The target is a pyridoxamine 5'-phosphate oxidase N-terminal domain-containing protein.

Target sequence: MLEGKNFVYLATVNPDGTPQVTPTWVDTDGKFVLVNTAIGRVKHRNVKKNPNVALAITDQNNPYNLVVIRGKVVDQLTGRVADEHIDKMAKKYRGLDKYPNRSPGEQRVILKIEPTRVISR

Starting nanobody, numbered sequentially rather than by an antibody scheme: EVQLVESGGGLVQPGRSLTLSCAASGFTSSTFLSGWYRQAPGKQRELVAAIFLRRPFYADSVKGRFTISRDNAKNSIYLQMNSLRPEDTALYYCARILIGGGGVRFVWGQGTQVTVSS

Computed backbone of the complex, before any changes:
């Protein structure tokens, strides 16, 4: 579960065409936006069927500074790389060495998102 | 601390060209966006052109006329503005969006004025 300092919201499309919006941490490898989640979560199932997504990214110091990214999930990474990445995110965003909210048998997945449109004011 | 300094603004006639420059001092390794915003008097600031990660993006109003570019060796971005119109008159700001330290942070320059009139 993310703390209340979440400045990024990920929108995905449910099977019935309605939107889902959830808070998430964000990262980049220089080419893609990276979002780490768990296999089987609603946002993961949604992007398997419809890869179109949007991110709302706000400034940690001024929430009226906002960027909206429209994009498409183009790849998913699992295994050790995803496990190490969520620990990296826990360190980056909360100062924790390990991500604390794992369930038994949970598998982490990195969604690689290609930006297709940037909207900002 | 990252600081951004714009230059290259001025008064030009419609149909002419102008190049804006933005030099950054201080270094960050986690830049989401480097871009140009503009604000005309009495109007909201708008994004004009950006490099998001490695890809360029443009507002519809400037596509085909404006080109953003980056020179990493000079830690600079540029905006080539061709076929300028009076409605392009605005204060142009350079911006970077950084990832780090528990979130996302915006950094702004002071702005450079572009005035397009006969």
């Amino acid at each position: 579960m993310l703390e209340g300092k979440n400045f990024v919201y990920l929108a995905t499309v449910n099977p019935d065409g309605t939107p889902q919006v959830t808070p998430t941490w964000v990262d980049t490898d220089g080419k893609f936006v990276l979002v780490n989640t768990a296999i089987g979560r609603v946002k993961h199932r949604n992007v398997k069927k419809n890869p179109n997504v949007a991110l709302a990214i706000t400034d940690q110091n001024n929430p009226y500074n906002l960027v909206v990214i429209r994009g498409k999930v183009v790849d998913q990474l699992t295994g050790r790389v995803a496990d190490e990445h969520i620990d990296k995110m826990a360190k980056k965003y909360r100062g924790l060495d390990k991500y604390p909210n794992r369930s038994p048998g949970e598998q982490r997945v990195i969604l690689k998102i290609e930006p297709t449109r940037v909207i900002s004011r | 601390e990252v600081q951004l300094v714009e230059s290259g603004g001025g008064l030009v006639q419609p149909g002419r060209s102008l190049t804006l420059s933005c030099a950054a001092s201080g270094f960050t390794s986690s830049t989401f966006l480097s871009g140009w915003y503009r604000q005309a008097p009495g109007k909201q600031r708008e994004l004009v052109a950006a490099i998001f990660l490695r890809r360029p993006f443009y507002a519809d109003s400037v596509k085909g006329r404006f080109t953003i570019s980056r020179d990493n060796a000079k830690n600079s971005i540029y905006l080539q503005m061709n076929s300028l119109r009076p409605e392009d008159t605005a204060l142009y700001y350079c911006a970077r969006i950084l990832i780090g330290g528990g979130g996302v942070r915006f950094v702004w320059g002071q702005g450079t004025q572009v005035t397009v009139s006969s």

Every structure here is computed, and every binding outcome is inferred from those structures rather than measured.

## Trial 1

Q: The starting nanobody is the first parent sequence. What happens when its CDR3 residue Phe106 changes to Pro?

A: The edit is predicted to destabilize the complex greatly. Phe106 rests against target Asp59, Asn65, Leu66 and Val67, whereas the variant cannot be placed reliably on the target. Proline removes the aromatic ring and may also distort the backbone.

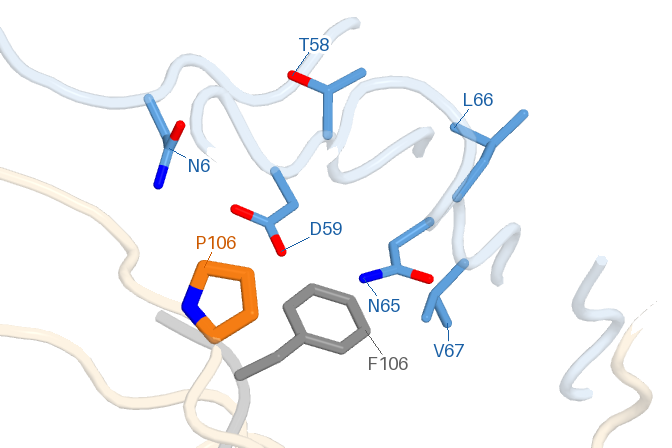
Phe106 (gray) to Pro (orange), with target Asn6, Thr58, Asp59, Asn65, Leu66 and Val67 in blue. These views use one predicted model apiece and draw its polar contacts as dashes; a bond that most other predictions lack is treated as absent in the text.

## Trial 2

Q: How does Ile97 to Arg, in CDR3, fare?

A: Severe destabilization is predicted. Ile97 touches target Val67, a nonpolar partner that probably suits a long, charged side chain poorly. The variant's position is too uncertain to confirm this.

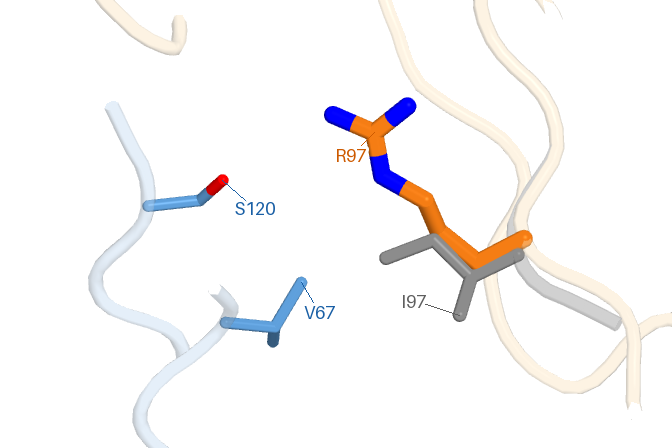
Ile97 to Arg, with target Val67 and Ser120.

## Trial 3

Q: What does Phe52 to Tyr do in CDR2?

A: It is predicted to destabilize the complex sharply. Phe52 lies among target Val33, Ile69, Pro115 and Val118. Tyrosine gives no dependable binding geometry, perhaps because this hydrophobic patch has neither room nor a partner for its hydroxyl.

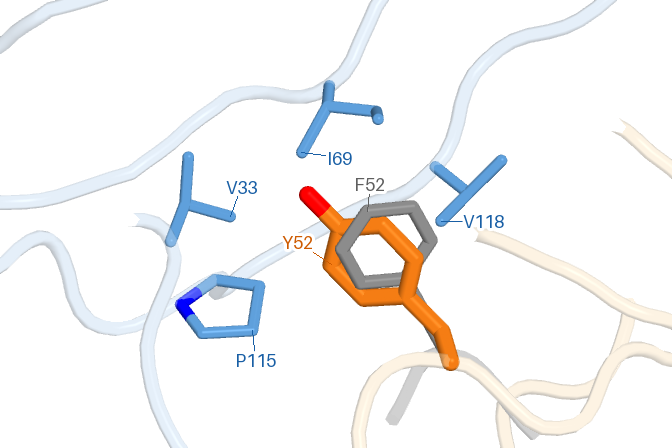
Phe52 to Tyr, with target Val33, Ile69, Pro115 and Val118.

## Trial 4

Q: Back in CDR3, what about Phe106 to Ile?

A: The complex is predicted to be less stable. The ring's contacts around target Asp59 and Val67 give way to an uncertain arrangement. Since isoleucine is also hydrophobic, size or flatness seems to matter here.

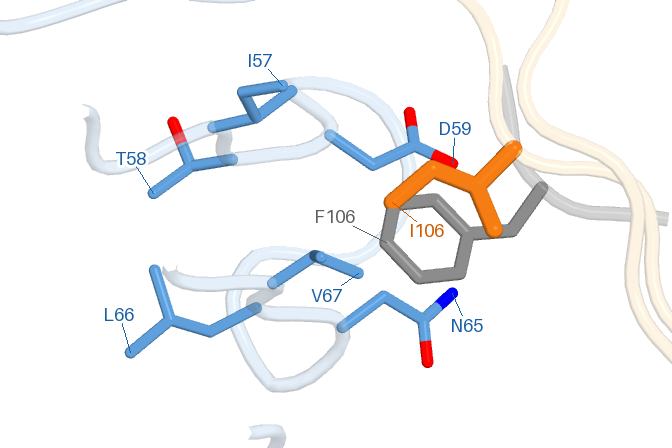
Phe106 to Ile, with target Ile57, Thr58, Asp59 and Asn65 through Val67.

## Trial 5

Q: And binder Phe106 to Lys?

A: This is predicted to destabilize the complex heavily. No trustworthy docking emerges, but a flexible, charged chain plausibly cannot replace the ring against target Leu66 and Val67, even with acidic Asp59 nearby.

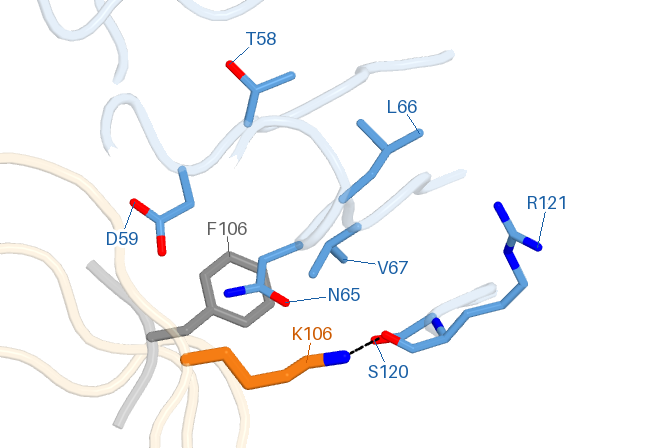
Phe106 to Lys, with target residues including Asp59, Asn65, Leu66 and Val67.

## Trial 6

Q: What follows from Ile97 to Pro in CDR3?

A: Predicted stability falls. Proline keeps no consistent hold on the target, and although binder Leu33 picks up target Val67, binder Phe32 loses target Val26 and Val33. Position 97 appears to need nonpolar reach.

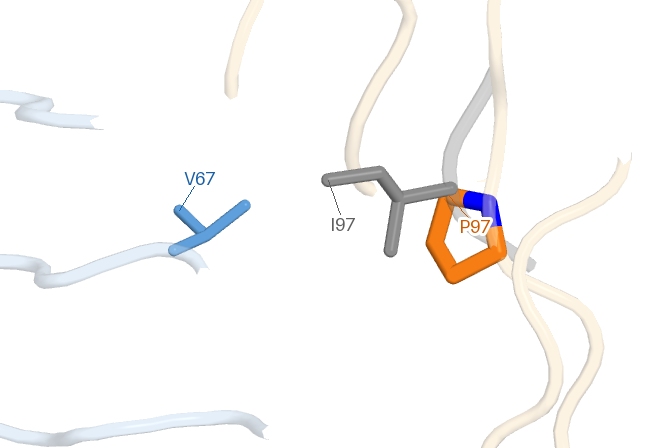
Ile97 to Pro, with target Val67.

## Trial 7

Q: How does Phe52 to Pro, in CDR2, compare with the parent sequence?

A: It is predicted to destabilize the complex. Proline retains target Pro115 and Val118 but loses Val33 and Ile69. Incomplete coverage of the patch, proline's backbone constraints or both could be responsible.

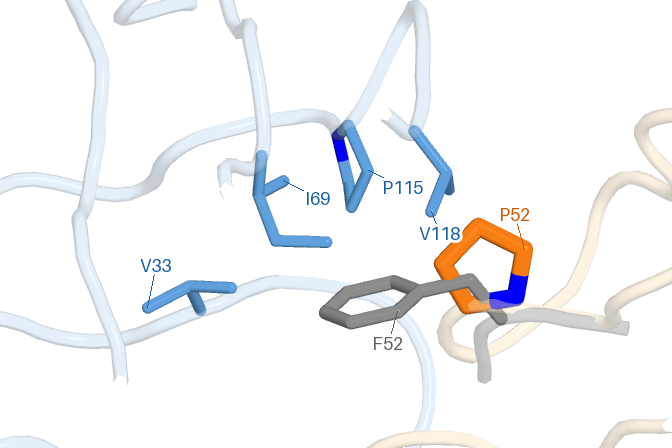
Phe52 to Pro, with target Val33, Ile69, Pro115 and Val118.

## Trial 8

Q: What does Ser30 to Lys do in CDR1?

A: It is predicted to stabilize the complex, and this variant becomes the parent sequence. Serine has no lasting contact, while lysine forms a salt bridge with target Asp27, lies against Thr28 and hydrogen-bonds to its backbone. These gains apparently outweigh the like charge of nearby target Lys92 and a lost backbone hydrogen bond between binder Val104 and target Gln60.

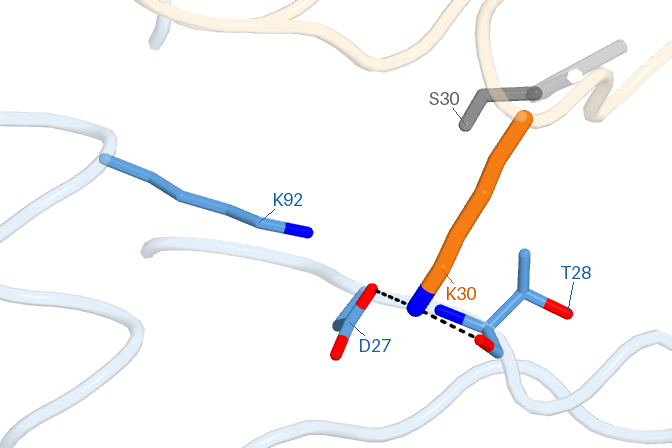
Ser30 to Lys, with target Asp27, Thr28 and Lys92.

## Trial 9

Q: With Lys30 in place, what comes of Phe52 to Val in CDR2?

A: Predicted stability rises, so the edit joins the parent sequence. Valine gives up target Val33 but keeps Ile69, Pro115 and Val118. Binder Phe32 trades target Val26 and Thr28 for Ile69, and binder Val104 gains a backbone hydrogen bond with target Asn6. A compact hydrophobic residue may let the interface settle without proline's constraints.

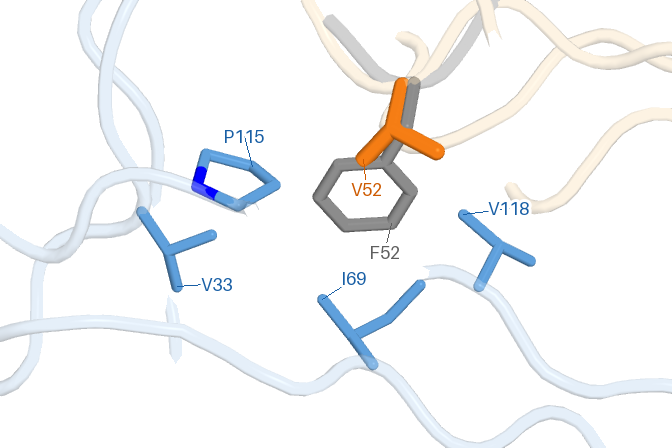
Phe52 to Val, with target Val33, Ile69, Pro115 and Val118.

## Trial 10

Q: What is the effect of binder Phe32 to Leu, in CDR1?

A: The edit is predicted to stabilize the complex and is carried into the parent sequence. Phenylalanine touches target Val33, Ile57 and Ile69, while leucine keeps only Ile69. Contacts alone do not explain the gain, though the smaller side chain may fit with less strain.

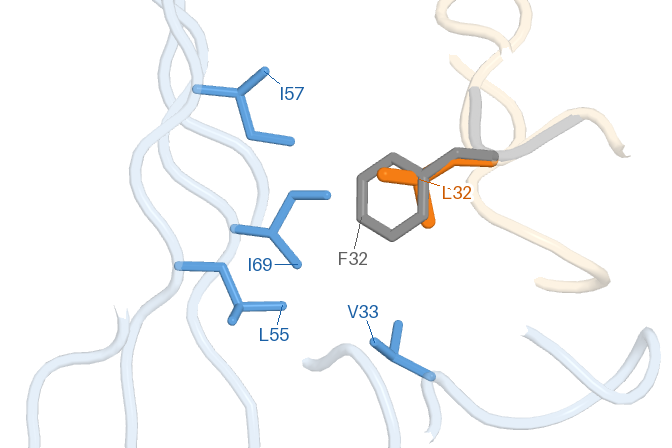
Binder Phe32 to Leu, with target Val33, Leu55, Ile57 and Ile69.

## Trial 11

Q: How does Gly101 to Tyr, in CDR3, turn out?

A: Predicted stability is about the same, and the parent sequence stays. Glycine only grazes target Lys92, whereas tyrosine leans against it, a contact that may be too exposed to add much.

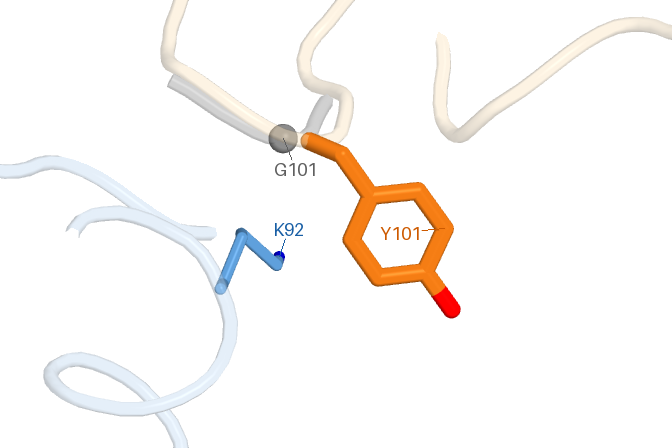
Gly101 to Tyr, with target Lys92.

## Trial 12

Q: What about binder Gly101 to Asp?

A: It is predicted to be roughly neutral. Like glycine, aspartate merely brushes target Lys92, and the opposite charges form no salt bridge.

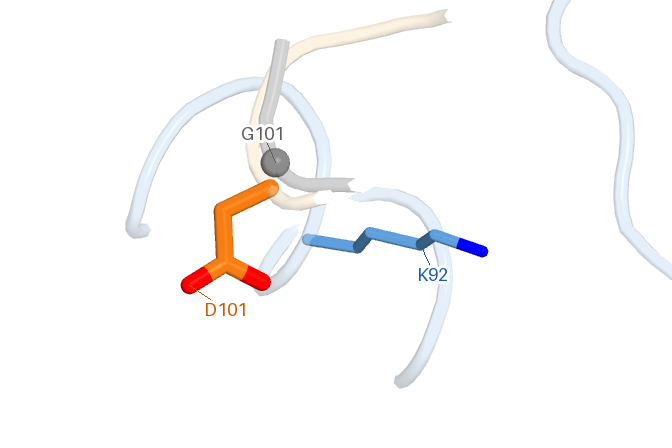
Gly101 to Asp, with target Lys92.

## Trial 13

Q: What does Ile99 to Leu do in CDR3?

A: The complex is predicted to be about as stable as before. Both isomers lie along target Val26, Asp27 and Thr28, suggesting that this surface tolerates either branching pattern.

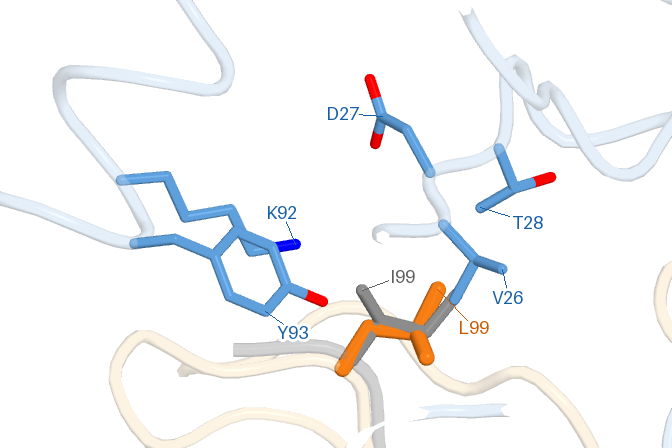
Ile99 to Leu, with target Val26, Asp27, Thr28, Lys92 and Tyr93.

## Trial 14

Q: In CDR1, what follows from Leu32 to Gln?

A: It is predicted to destabilize the complex greatly. Glutamine leaves target Ile69 for Thr28, and binder Lys30 loses its salt bridge to Asp27 and its hold on Thr28. A polar amide seems ill suited to the hydrophobic patch and may displace its neighbor as it turns away.

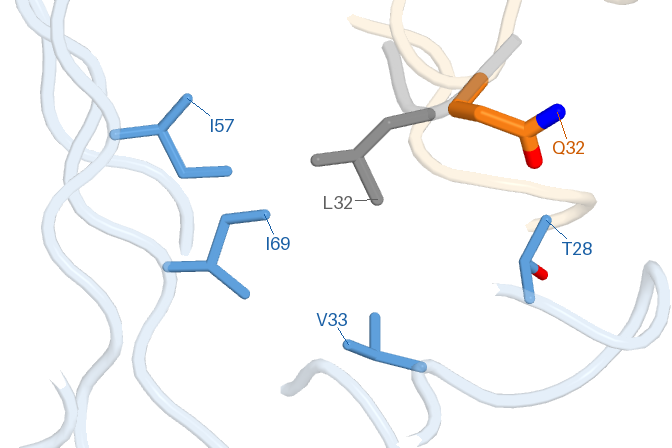
Leu32 to Gln, with target Thr28, Val33, Ile57 and Ile69.

## Trial 15

Q: How does Arg55 to Met, in CDR2, fare?

A: Little change in stability is predicted. Arginine makes a salt bridge with target Glu114 and a hydrogen bond to the Pro115 backbone, while methionine scarcely reaches Pro115. Those polar bonds may only just repay the cost of shedding water.

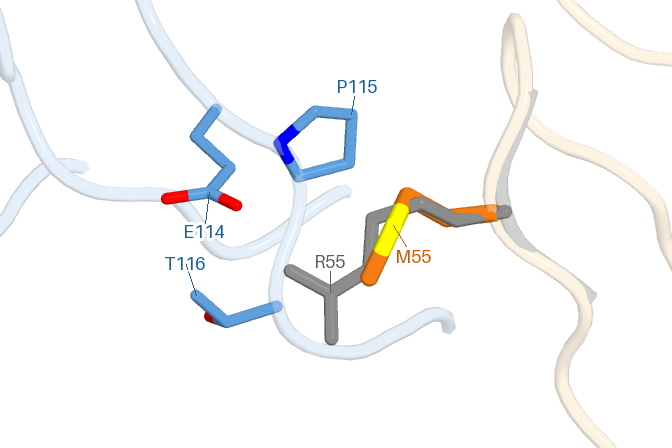
Arg55 to Met, with target Glu114, Pro115 and Thr116.

## Trial 16

Q: What comes of the charge reversal Arg54 to Glu in CDR2?

A: Predicted stability holds steady. Glutamate loses the hydrogen bond to the backbone of target Gly30 but still rests on Gly30 and Lys31, so neither that bond nor the charge appears decisive.

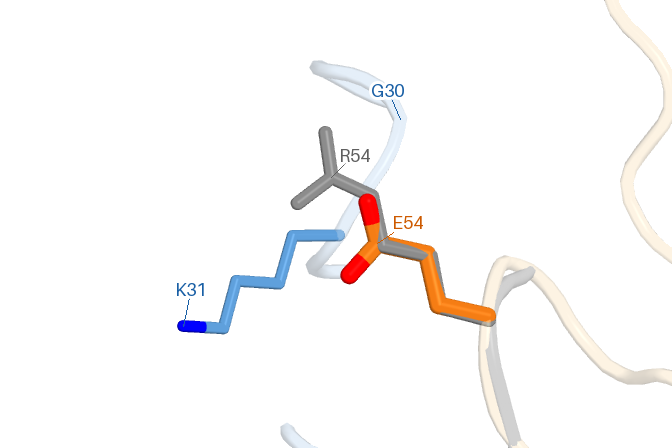
Arg54 to Glu, with target Gly30 and Lys31.

## Trial 17

Q: What is the effect of Arg105 to Tyr in CDR3?

A: The edit is predicted to leave stability much as it is. Either side chain lies against target Gln60, a contact that apparently needs no charge.

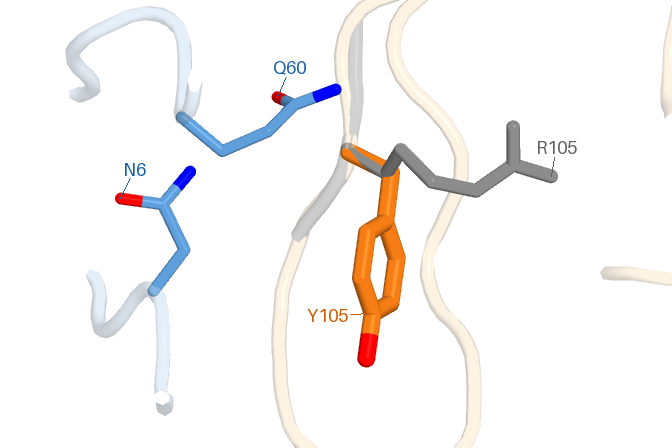
Arg105 to Tyr, with target Asn6 and Gln60.

## Trial 18

Q: What does Phe57 to Gly do in CDR2?

A: It is predicted to destabilize the complex. The ring covers the target strand from Pro115 to Val118, which glycine has no side chain to reach. In the binder framework, Arg45 also loses hydrogen bonds to target Asn65 and Arg121, suggesting that the ring helps seat the wider interface.

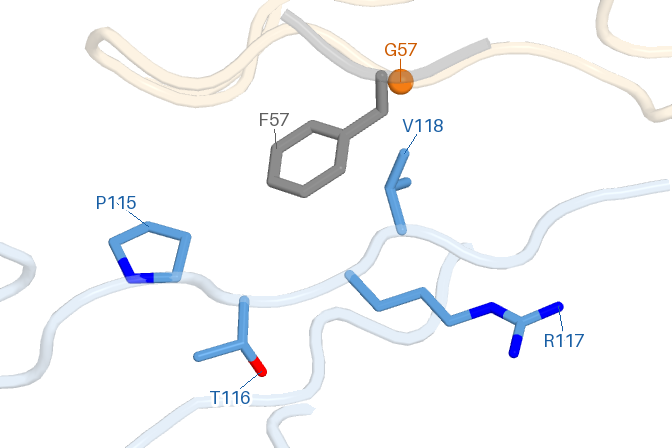
Phe57 to Gly, with target Pro115, Thr116, Arg117 and Val118.

## Trial 19

Q: How does Gly100 to Arg, in CDR3, compare with the parent sequence?

A: Predicted stability is essentially unchanged, and the edit is not kept. Glycine skims the target helix at Lys92 and Tyr93, and arginine only skims Tyr93. A new backbone hydrogen bond between binder Gly102 and target Val26 brings no evident benefit.

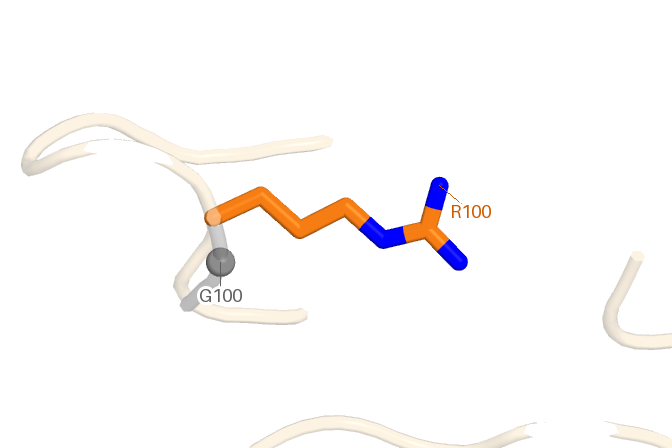
Gly100 to Arg, with no target residue close enough to draw.

## What the predictions favor

The best design, from trial 10, combines Ser30 to Lys, Phe52 to Val and Phe32 to Leu. Its complex is modelled confidently and is predicted to be far more stable than the starting one.

Final sequence: EVQLVESGGGLVQPGRSLTLSCAASGFTSKTLLSGWYRQAPGKQRELVAAIVLRRPFYADSVKGRFTISRDNAKNSIYLQMNSLRPEDTALYYCARILIGGGGVRFVWGQGTQVTVSS

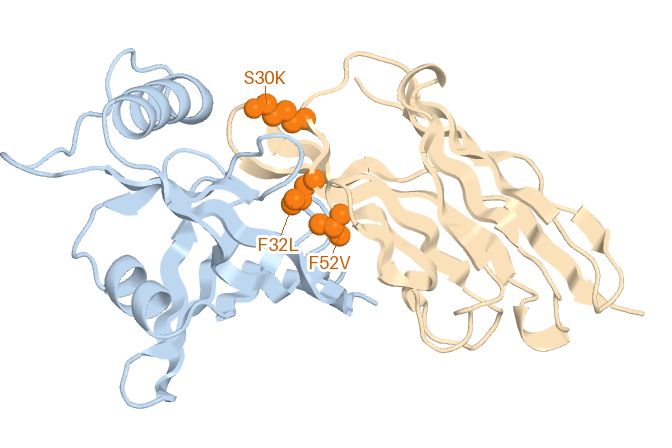
The final complex, with the target pale blue, the binder pale orange and side chains that differ from the start as orange spheres.

The predictions favor well-fitted nonpolar side chains over the target's strands. On the binder, that means Leu32 and Val52 against target Ile69, Ile97 and the Phe106 ring against target Ile57 and Val67, and Phe57 along target Pro115 to Val118. Beside this core, they favor a lysine at binder position 30 that reaches target Asp27. Binder positions 54, 55, 99, 100, 101 and 105 tolerate the edits tried without a predicted gain.

The binder edits to avoid, by the same predictions, are polar or charged groups at 32, 52, 97 or 106, proline at 52, 97 or 106, and removal of the ring at 57 or 106.